The target was a PemK family protein from Candidatus Wolfebacteria: MKKGDIVLVSFPFTDFDNSKLRPAVVLISENNYGDVCLCFITSKIINGKDSIIINKNDNNFQKTGLKVDSTIRVGKIATLEKKIIVGKIGSISITHMKVLNKILREIFYL

The starting binder was a nanobody, numbered here sequentially along its chain: DVQLQESGGGLVQAGGSLRLSCAASGSIFSFYMLGWWRQAPGKEREFVARILTEDNKKLADSVKGRFTISIDSAENTLALQMNRLKPEDTAVYYCFAFFEDEYWGQGTQVTVSS

Co-folded model of the target and the binder:
Amino acid sequence: MKKGDIVLVSFPFTDFDNSKLRPAVVLISENNYGDVCLCFITSKIINGKDSIIINKNDNNFQKTGLKVDSTIRVGKIATLEKKIIVGKIGSISITHMKVLNKILREIFYL
Amino acid sequence: DVQLQESGGGLVQAGGSLRLSCAASGSIFSFYMLGWWRQAPGKEREFVARILTEDNKKLADSVKGRFTISIDSAENTLALQMNRLKPEDTAVYYCFAFFEDEYWGQGTQVTVSS
């Protein structure tokens, strides 16, 4: 599991059932504490400076493992225990990786 | 608008085989995760198998090597091939699918006699 991987995350907001699954992009993987840093993906199309739209017609869409046009919400960052990751479903393209890195630098004033 | 319908359950002798199918009202490929859970009388619902991609399948230890999960694209169904069935496999088997919410079928009874 590495930066740019798209993973399915079990998000236990409730004590019971924790049935909300959503895709996310790995930003930072593997630390000694078993944590990962992710940003979330939504099926809503959101135009914004902190967003990356992935269209079904993109040449690399099938490699993402996504099922619909989607938005990477780069600003929706979370550090979570690695155990909440159900599994990898794909990865982002090199082109989207470059855009991701640009947005991250802007968000963090680097 | 998502409806799931299981089929293929029934009575079978120990050592036998059954194939369960789950039909979806929309495309079976619209979901991030598909799978099977089962519930025996008086017990909690138990994980059996799930599929994310053809390269990412998981089965419960109790069924590993005997059960196979797959997607039949031609029939638009999720399948569970159950071989070398044991009496302890007796349960109601539920199909589930996940996109943003969970969707469950009504279940199909599998009974394995000794």
């Amino acid at each position: 599991m590495k930066k740019g991987d798209i993973v399915l995350v079990s998000f236990p907001f409730t004590d019971f059932d924790n049935s909300k699954l959503r895709p996310a992009v790995v930003l930072i993987s593997e630390n000694n504490y078993g944590d990962v840093c992710l940003c979330f993906i939504t099926s809503k199309i959101i135009n914004g400076k902190d967003s990356i739209i992935i269209n079904k017609n993109d040449n690399n869409f099938q490699k993402t493992g996504l099922k619909v046009d989607s938005t990477i919400r780069v600003g929706k960052i979370a550090t979570l225990e690695k155990k909440i990751i159900v599994g990898k479903i794909g990865s982002i393209s090199i082109t989207h990786m470059k855009v991701l890195n640009k947005i991250l630098r802007e968000i963090f004033y680097l | 608008d998502v409806q799931l319908q299981e089929s293929g359950g029934g009575l079978v002798q120990a050592g036998g085989s059954l194939r369960l199918s789950c039909a979806a009202s929309g495309s079976i490929f619209s979901f991030y995760m598909l799978g099977w859970w089962r519930q025996a009388p008086g017990k909690e619902r138990e994980f059996v198998a799930r599929i994310l991609t053809e390269d990412n399948k998981k089965l419960a230890d109790s069924v590993k090597g005997r059960f196979t999960i797959s997607i039949d694209s031609a029939e638009n169904t999720l399948a569970l091939q159950m071989n070398r069935l044991k009496p302890e496999d007796t349960a109601v088997y539920y199909c589930f699918a996940f996109f943003e919410d969970e969707y469950w079928g009504q279940g199909t009874q599998v009974t394995v006699s000794s």

The site joined the target's strand residues L8, K20, L21, P23 and V86 to I89 with loop residues such as S19, K67 and V68. The binder's CDR1 lay against L8, L21, P23, L66, K67 and I89, and its CDR2 along V86 to I89. CDR3 reached S19 to L21, S43 and V68, with D101 forming a salt bridge to the target's K20.

All structures and outcomes here were computed, with a predicted interface score standing in for any measurement. Each trial edited the best binder so far, called the parent.

Trial 1 combined L52I in CDR2 with E100D in CDR3, and it ranked lower. L52 had rested on the target's V86, G87 and I89, while E100 hydrogen-bonded to S43. The model could not place the variant reliably, so neither the altered branching nor the shorter acid could be singled out.

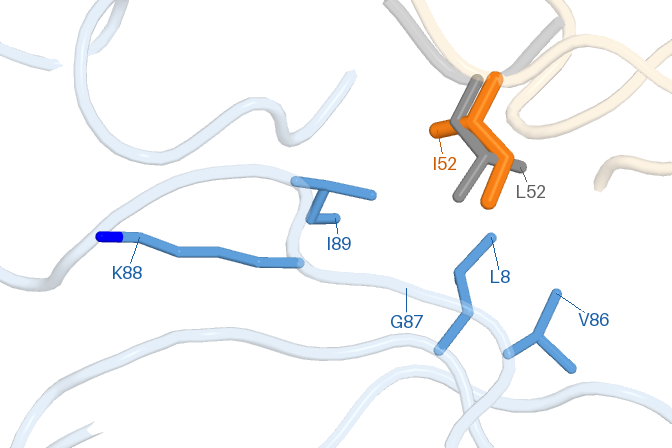
L52I beside the target's L8 and V86 to I89, with the old side chain gray, the new one orange and target residues blue. In every panel, a dashed line is a polar contact in that particular model; the discussion ignores those that don't recur across predictions.

Trial 2, T53N with D55E in CDR2, was superior by the score. T53 had only grazed the target's I89, whereas N53 hydrogen-bonded to the backbone of K88. Position 55 made no lasting contact either way. The new bond was the likelier explanation, though untested alone, and both edits were carried forward.

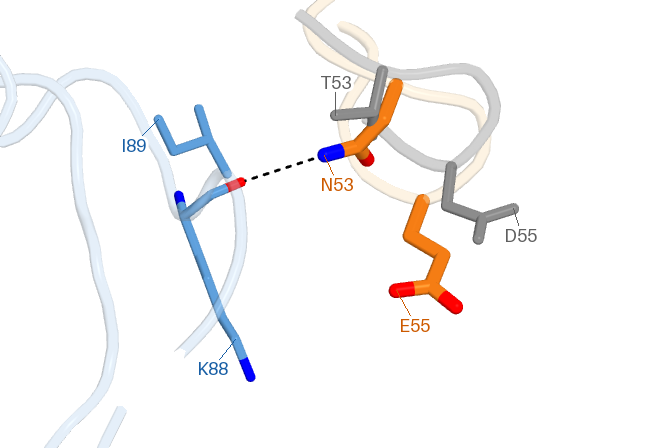
T53N and D55E with the target's K88 and I89.

Trial 3 paired Y32R in CDR1 with N56Y in CDR2 and was strongly disfavored by the calculation. Y32 had nestled among the target's L8, P23, L66, K67 and I89, while N56 only brushed V86 to K88. No dependable pose emerged. Putting a charge into that largely nonpolar patch was a plausible cause, but N56Y may have contributed.

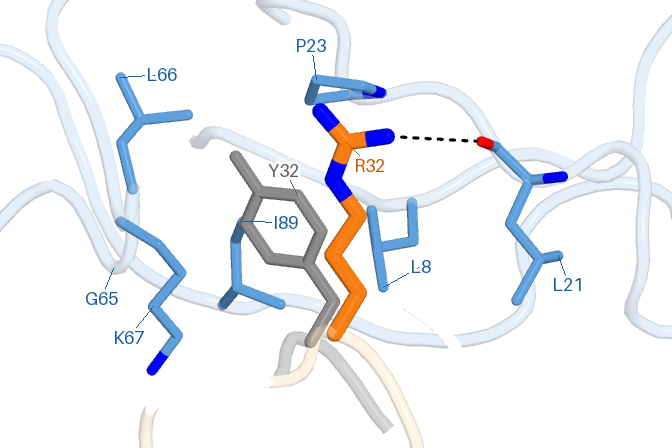
Y32R among the target's L8, L21, P23, L66, K67 and I89.

Trial 4, E100Q, ranked about level with the parent. Glutamine kept the hydrogen bond to the target's S43, suggesting that this contact needed no negative charge. The parent was retained.

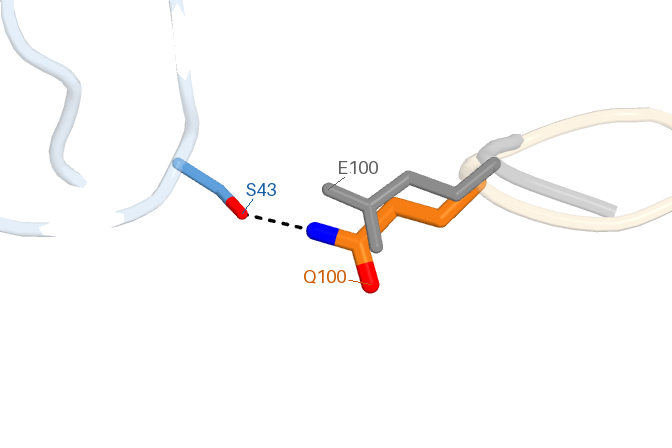
E100Q beside the target's S43.

Trial 5, F99P in CDR3, was less likely to bind, by the model. F99 had leaned on the target's V68, but proline found no stable contact, and the neighboring bond from E100 to S43 disappeared. Proline probably both removed packing surface and constrained the loop.

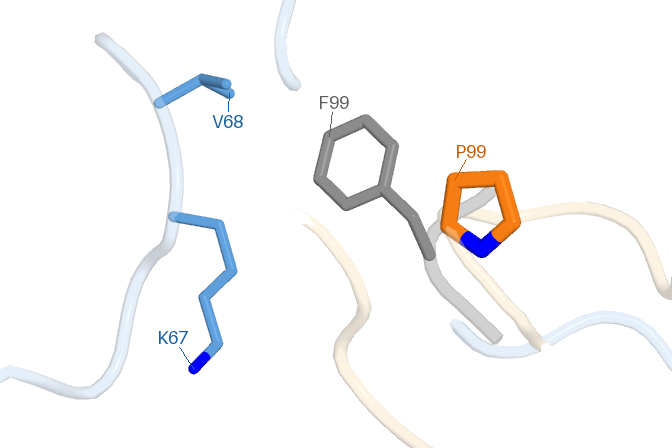
F99P with the target's K67 and V68.

In trial 6, S30Y in CDR1 together with F99L was inferior by the score. S30 had skimmed the target's K67, and the much larger tyrosine merely skimmed K67 and V68. L99 packed against K67 instead of V68. Losing the ring on V68 may have mattered, although the edits were not separated.

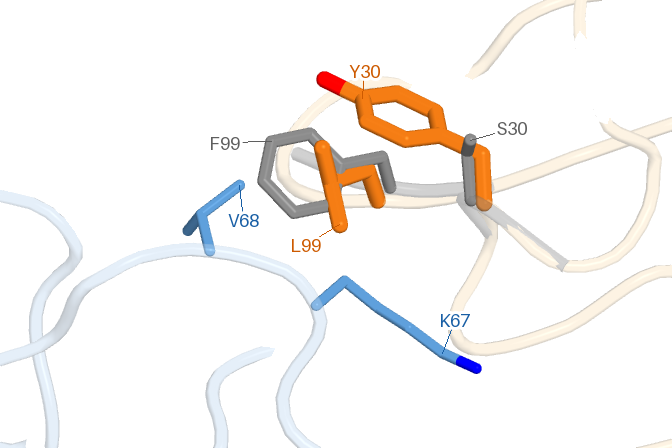
F99L and S30Y with the target's K67 and V68.

Trial 7 brought together F31I in CDR1 and F98D in CDR3, and it ranked far lower. F31 had hardly met the target's K67, while F98 lay against L21. The variant had no trustworthy pose. A short, charged aspartate would be a poor partner for leucine, but either edit could have been responsible.

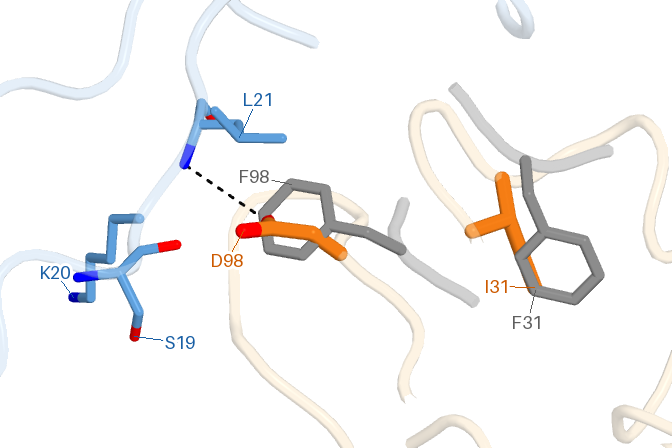
F98D, made with F31I, beside the target's S19, K20 and L21.

Trial 8, F31L alone, was disfavored. Both side chains made only glancing contact with the target's K67, so the contacts did not explain the result. The ring may have supported CDR1's own shape.

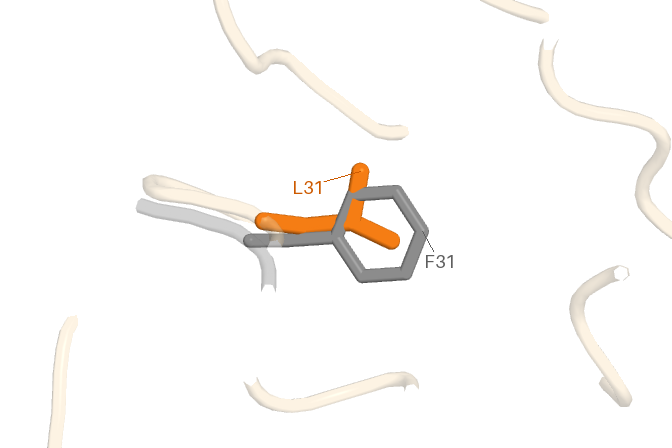
F31L, with no target residue close enough to be drawn.

Trial 9, F29L in CDR1 with F98Q, was more likely to bind, by the model. Position 29 kept its backbone hydrogen bond to the target's K67. Q98 still packed on L21 and added a hydrogen bond to the backbone of S19, while E100 traded its S43 bond for a backbone-to-backbone bond with L21. Glutamine, with a nonpolar stem and a polar tip, plausibly suited this mixed surface, though its share was not isolated. Both edits entered the parent.

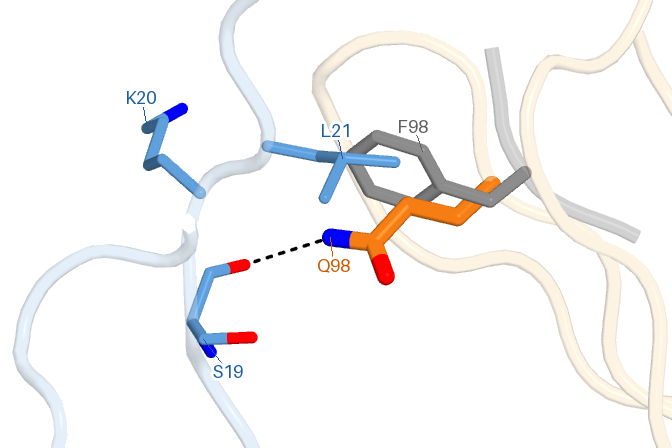
F98Q beside the target's S19, K20 and L21.

Trial 10 paired S30E with F99Y and was far inferior by the score. Position 30 still only brushed the target's K67. F99 had packed on K67 and V68 in this parent, but Y99 made just faint contacts with those two, L21 and S43. The added hydroxyl may have unseated the ring, though the new acid could also have hurt.

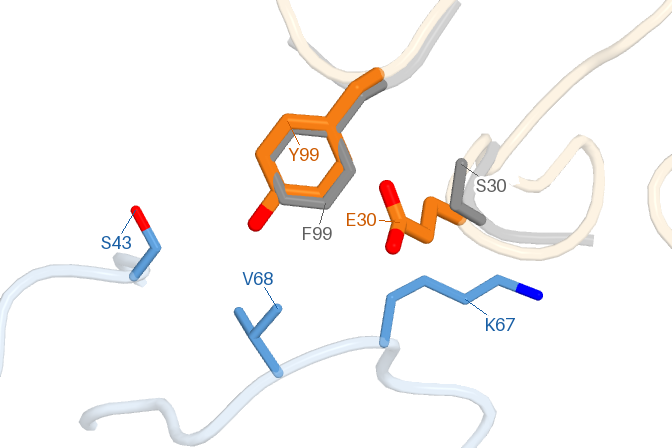
F99Y and S30E with the target's S43, K67 and V68.

With E100D alone, trial 11 ranked lower. The backbone bond to the target's L21 survived, so that contact did not account for the drop. Perhaps the shorter side chain fitted less well beside K20.

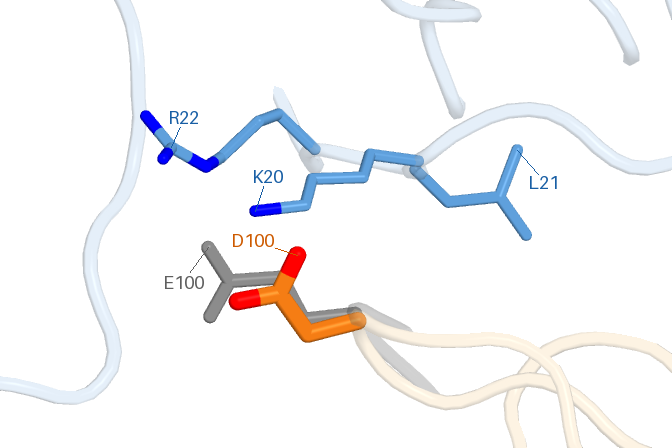
E100D beside the target's K20, L21 and R22.

Trial 12, R50I in CDR2 with E100L, was disfavored by the calculation. R50 had hydrogen-bonded to the backbone of the target's V86, which isoleucine scarcely reached. L100 lost the backbone bond with L21 and only grazed S19 to L21. The binder's N56 gained a bond to the K88 backbone, apparently too little compensation.

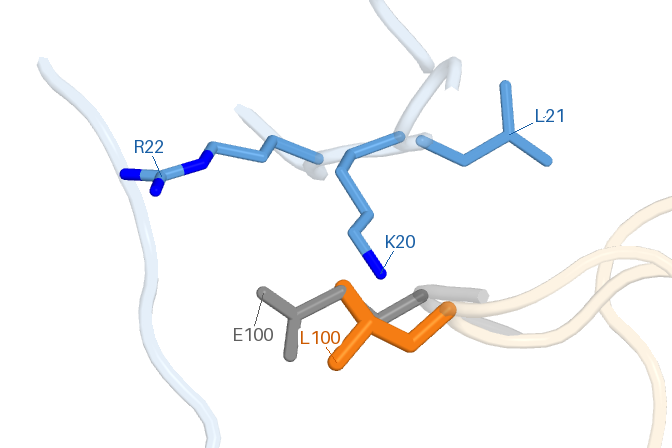
E100L beside the target's K20, L21 and R22.

Trial 13, R50E, was inferior by the score. Again the bond to the target's V86 backbone vanished, and again N56 bonded to K88. Arginine can donate a hydrogen bond to a backbone carbonyl and glutamate cannot, which likely contributed to the loss.

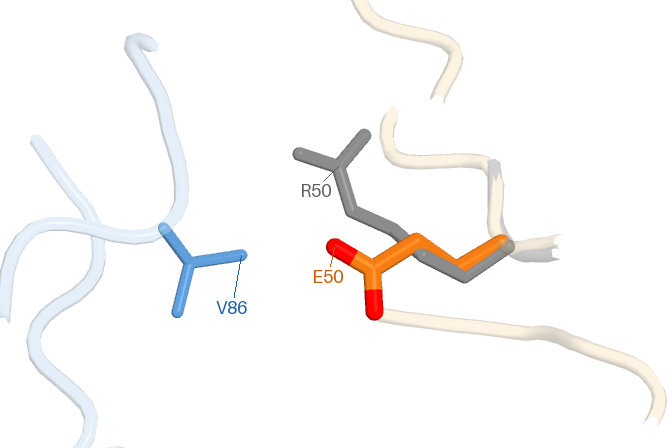
R50E beside the target's V86.

Trial 14 combined R50F and L52I, and it ranked lower. F50 packed on the target's V86 in place of the hydrogen bond. I52 kept L8 and V86 but gave up leucine's contacts with G87 and I89. New bonds from N56 to the K88 backbone and from E100 to S43 evidently did not offset these changes.

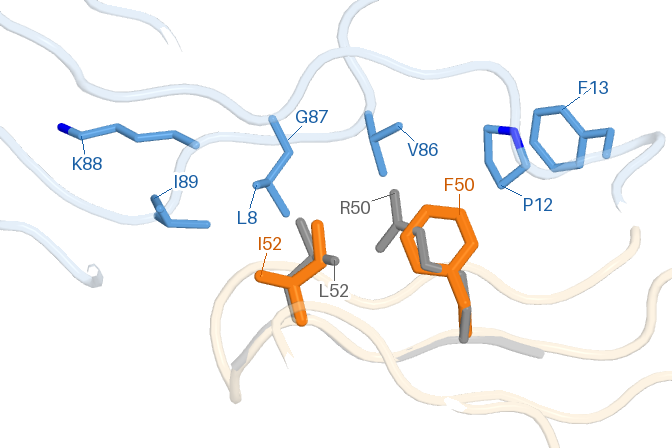
L52I and R50F with the target's L8, P12, F13 and V86 to I89.

Trial 15, E102K in CDR3, was favored by the calculation. E102 had hydrogen-bonded to the backbones of the target's N18 and S19, and to the S19 side chain. K102 kept the S19 bonds, bonded to the F16 backbone instead of N18, and packed against F16, as the binder's F96 and W104 now did too. A positive charge may also have suited the nearby D15 and D17 of the target. The edit was carried forward.

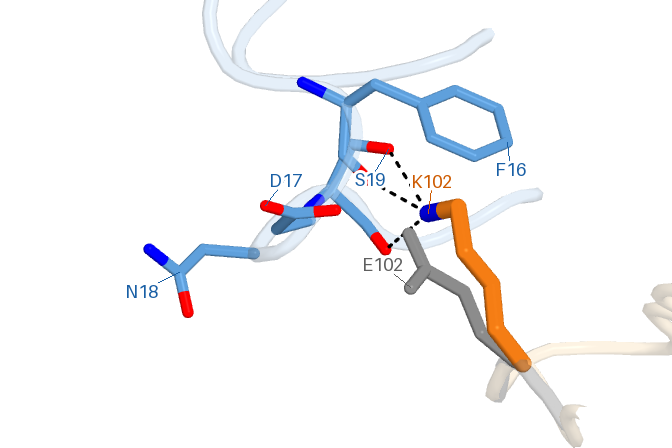
E102K beside the target's F16, D17, N18 and S19.

Trial 16, K102R, was essentially tied by the score. Arginine only brushed the target's F16 and S19, and the packing of F96 and W104 on F16 was lost. That so much could go without a penalty hinted that charge mattered more here than those particular contacts. Lysine stayed.

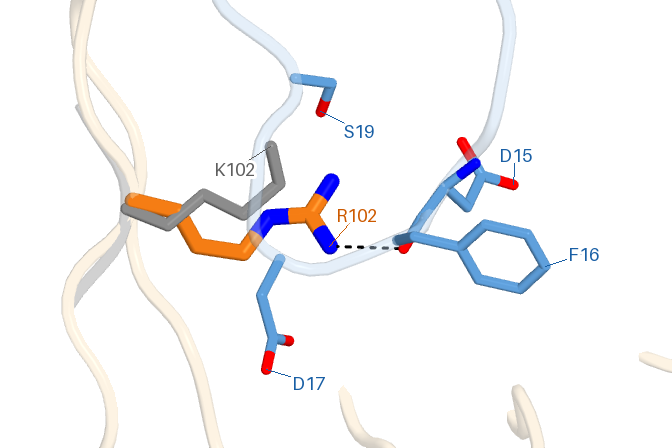
K102R with the target's D15, F16, D17 and S19.

Trial 17, L52F with K102M, was much less likely to bind, by the model. F52 kept the target's L8, V86 and G87 but lost I89, and R50 lost its bond to V86. M102 still packed on F16, but without lysine's charge or hydrogen bonds, and F96 left F16. Crowding in CDR2 and the neutral methionine were both plausible causes.

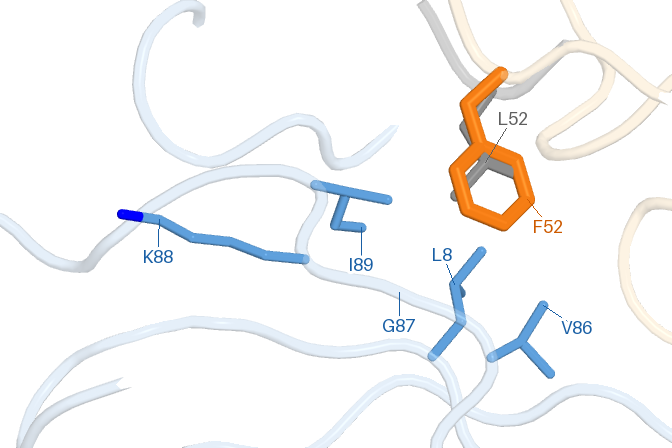
L52F beside the target's L8 and V86 to I89.

Trial 18, F99T, ranked lower. Threonine gave up the packing on the target's V68 and only skimmed L21, while E100 lost its backbone bond to L21. As with proline, removing the ring seemed to disturb its neighbor as well.

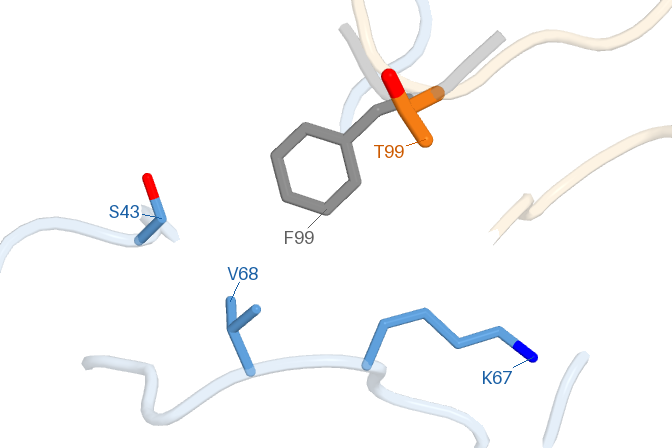
F99T with the target's S43, K67 and V68.

The best design came from trial 15 and carried F29L, T53N, D55E, F98Q and E102K. It ranked far higher than the start, with a confidently predicted interface: DVQLQESGGGLVQAGGSLRLSCAASGSILSFYMLGWWRQAPGKEREFVARILNEENKKLADSVKGRFTISIDSAENTLALQMNRLKPEDTAVYYCFAQFEDKYWGQGTQVTVSS

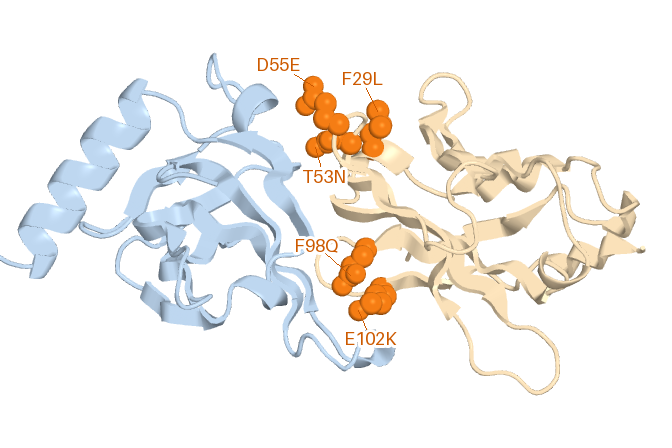
The final complex, with the target pale blue, the binder pale orange and the side chains that differ from the start as orange spheres.

For this target, the predictions favored nonpolar packing bordered by hydrogen bonds to the target's backbone. The packing came from the binder's Y32 in the patch around L8, P23 and L66, L52 on L8, V86, G87 and I89, M33 on L21, and F99 on V68. In the final model, the binder's W37, F96 and W104 also gathered around the target's F16.

Around that packing, the predictions favored arginine at binder position 50 for the V86 backbone, and a positive side chain at 102, near F16 and S19. Glutamate at 100 lay along K20 and L21, with glutamine tolerated in an earlier parent, while D101 kept its salt bridge to K20. Glutamine at 98 and asparagine at 53 belonged to favored pairs, so their individual value remained uncertain.

The edits to avoid, by the calculation, were replacing F99 or R50, shortening E100 to aspartate, and exchanging the ring of F31 for leucine despite its slight contact. Reshaping L52 or placing a charge at 32 or 98 also appeared risky, though those edits were only tried alongside others.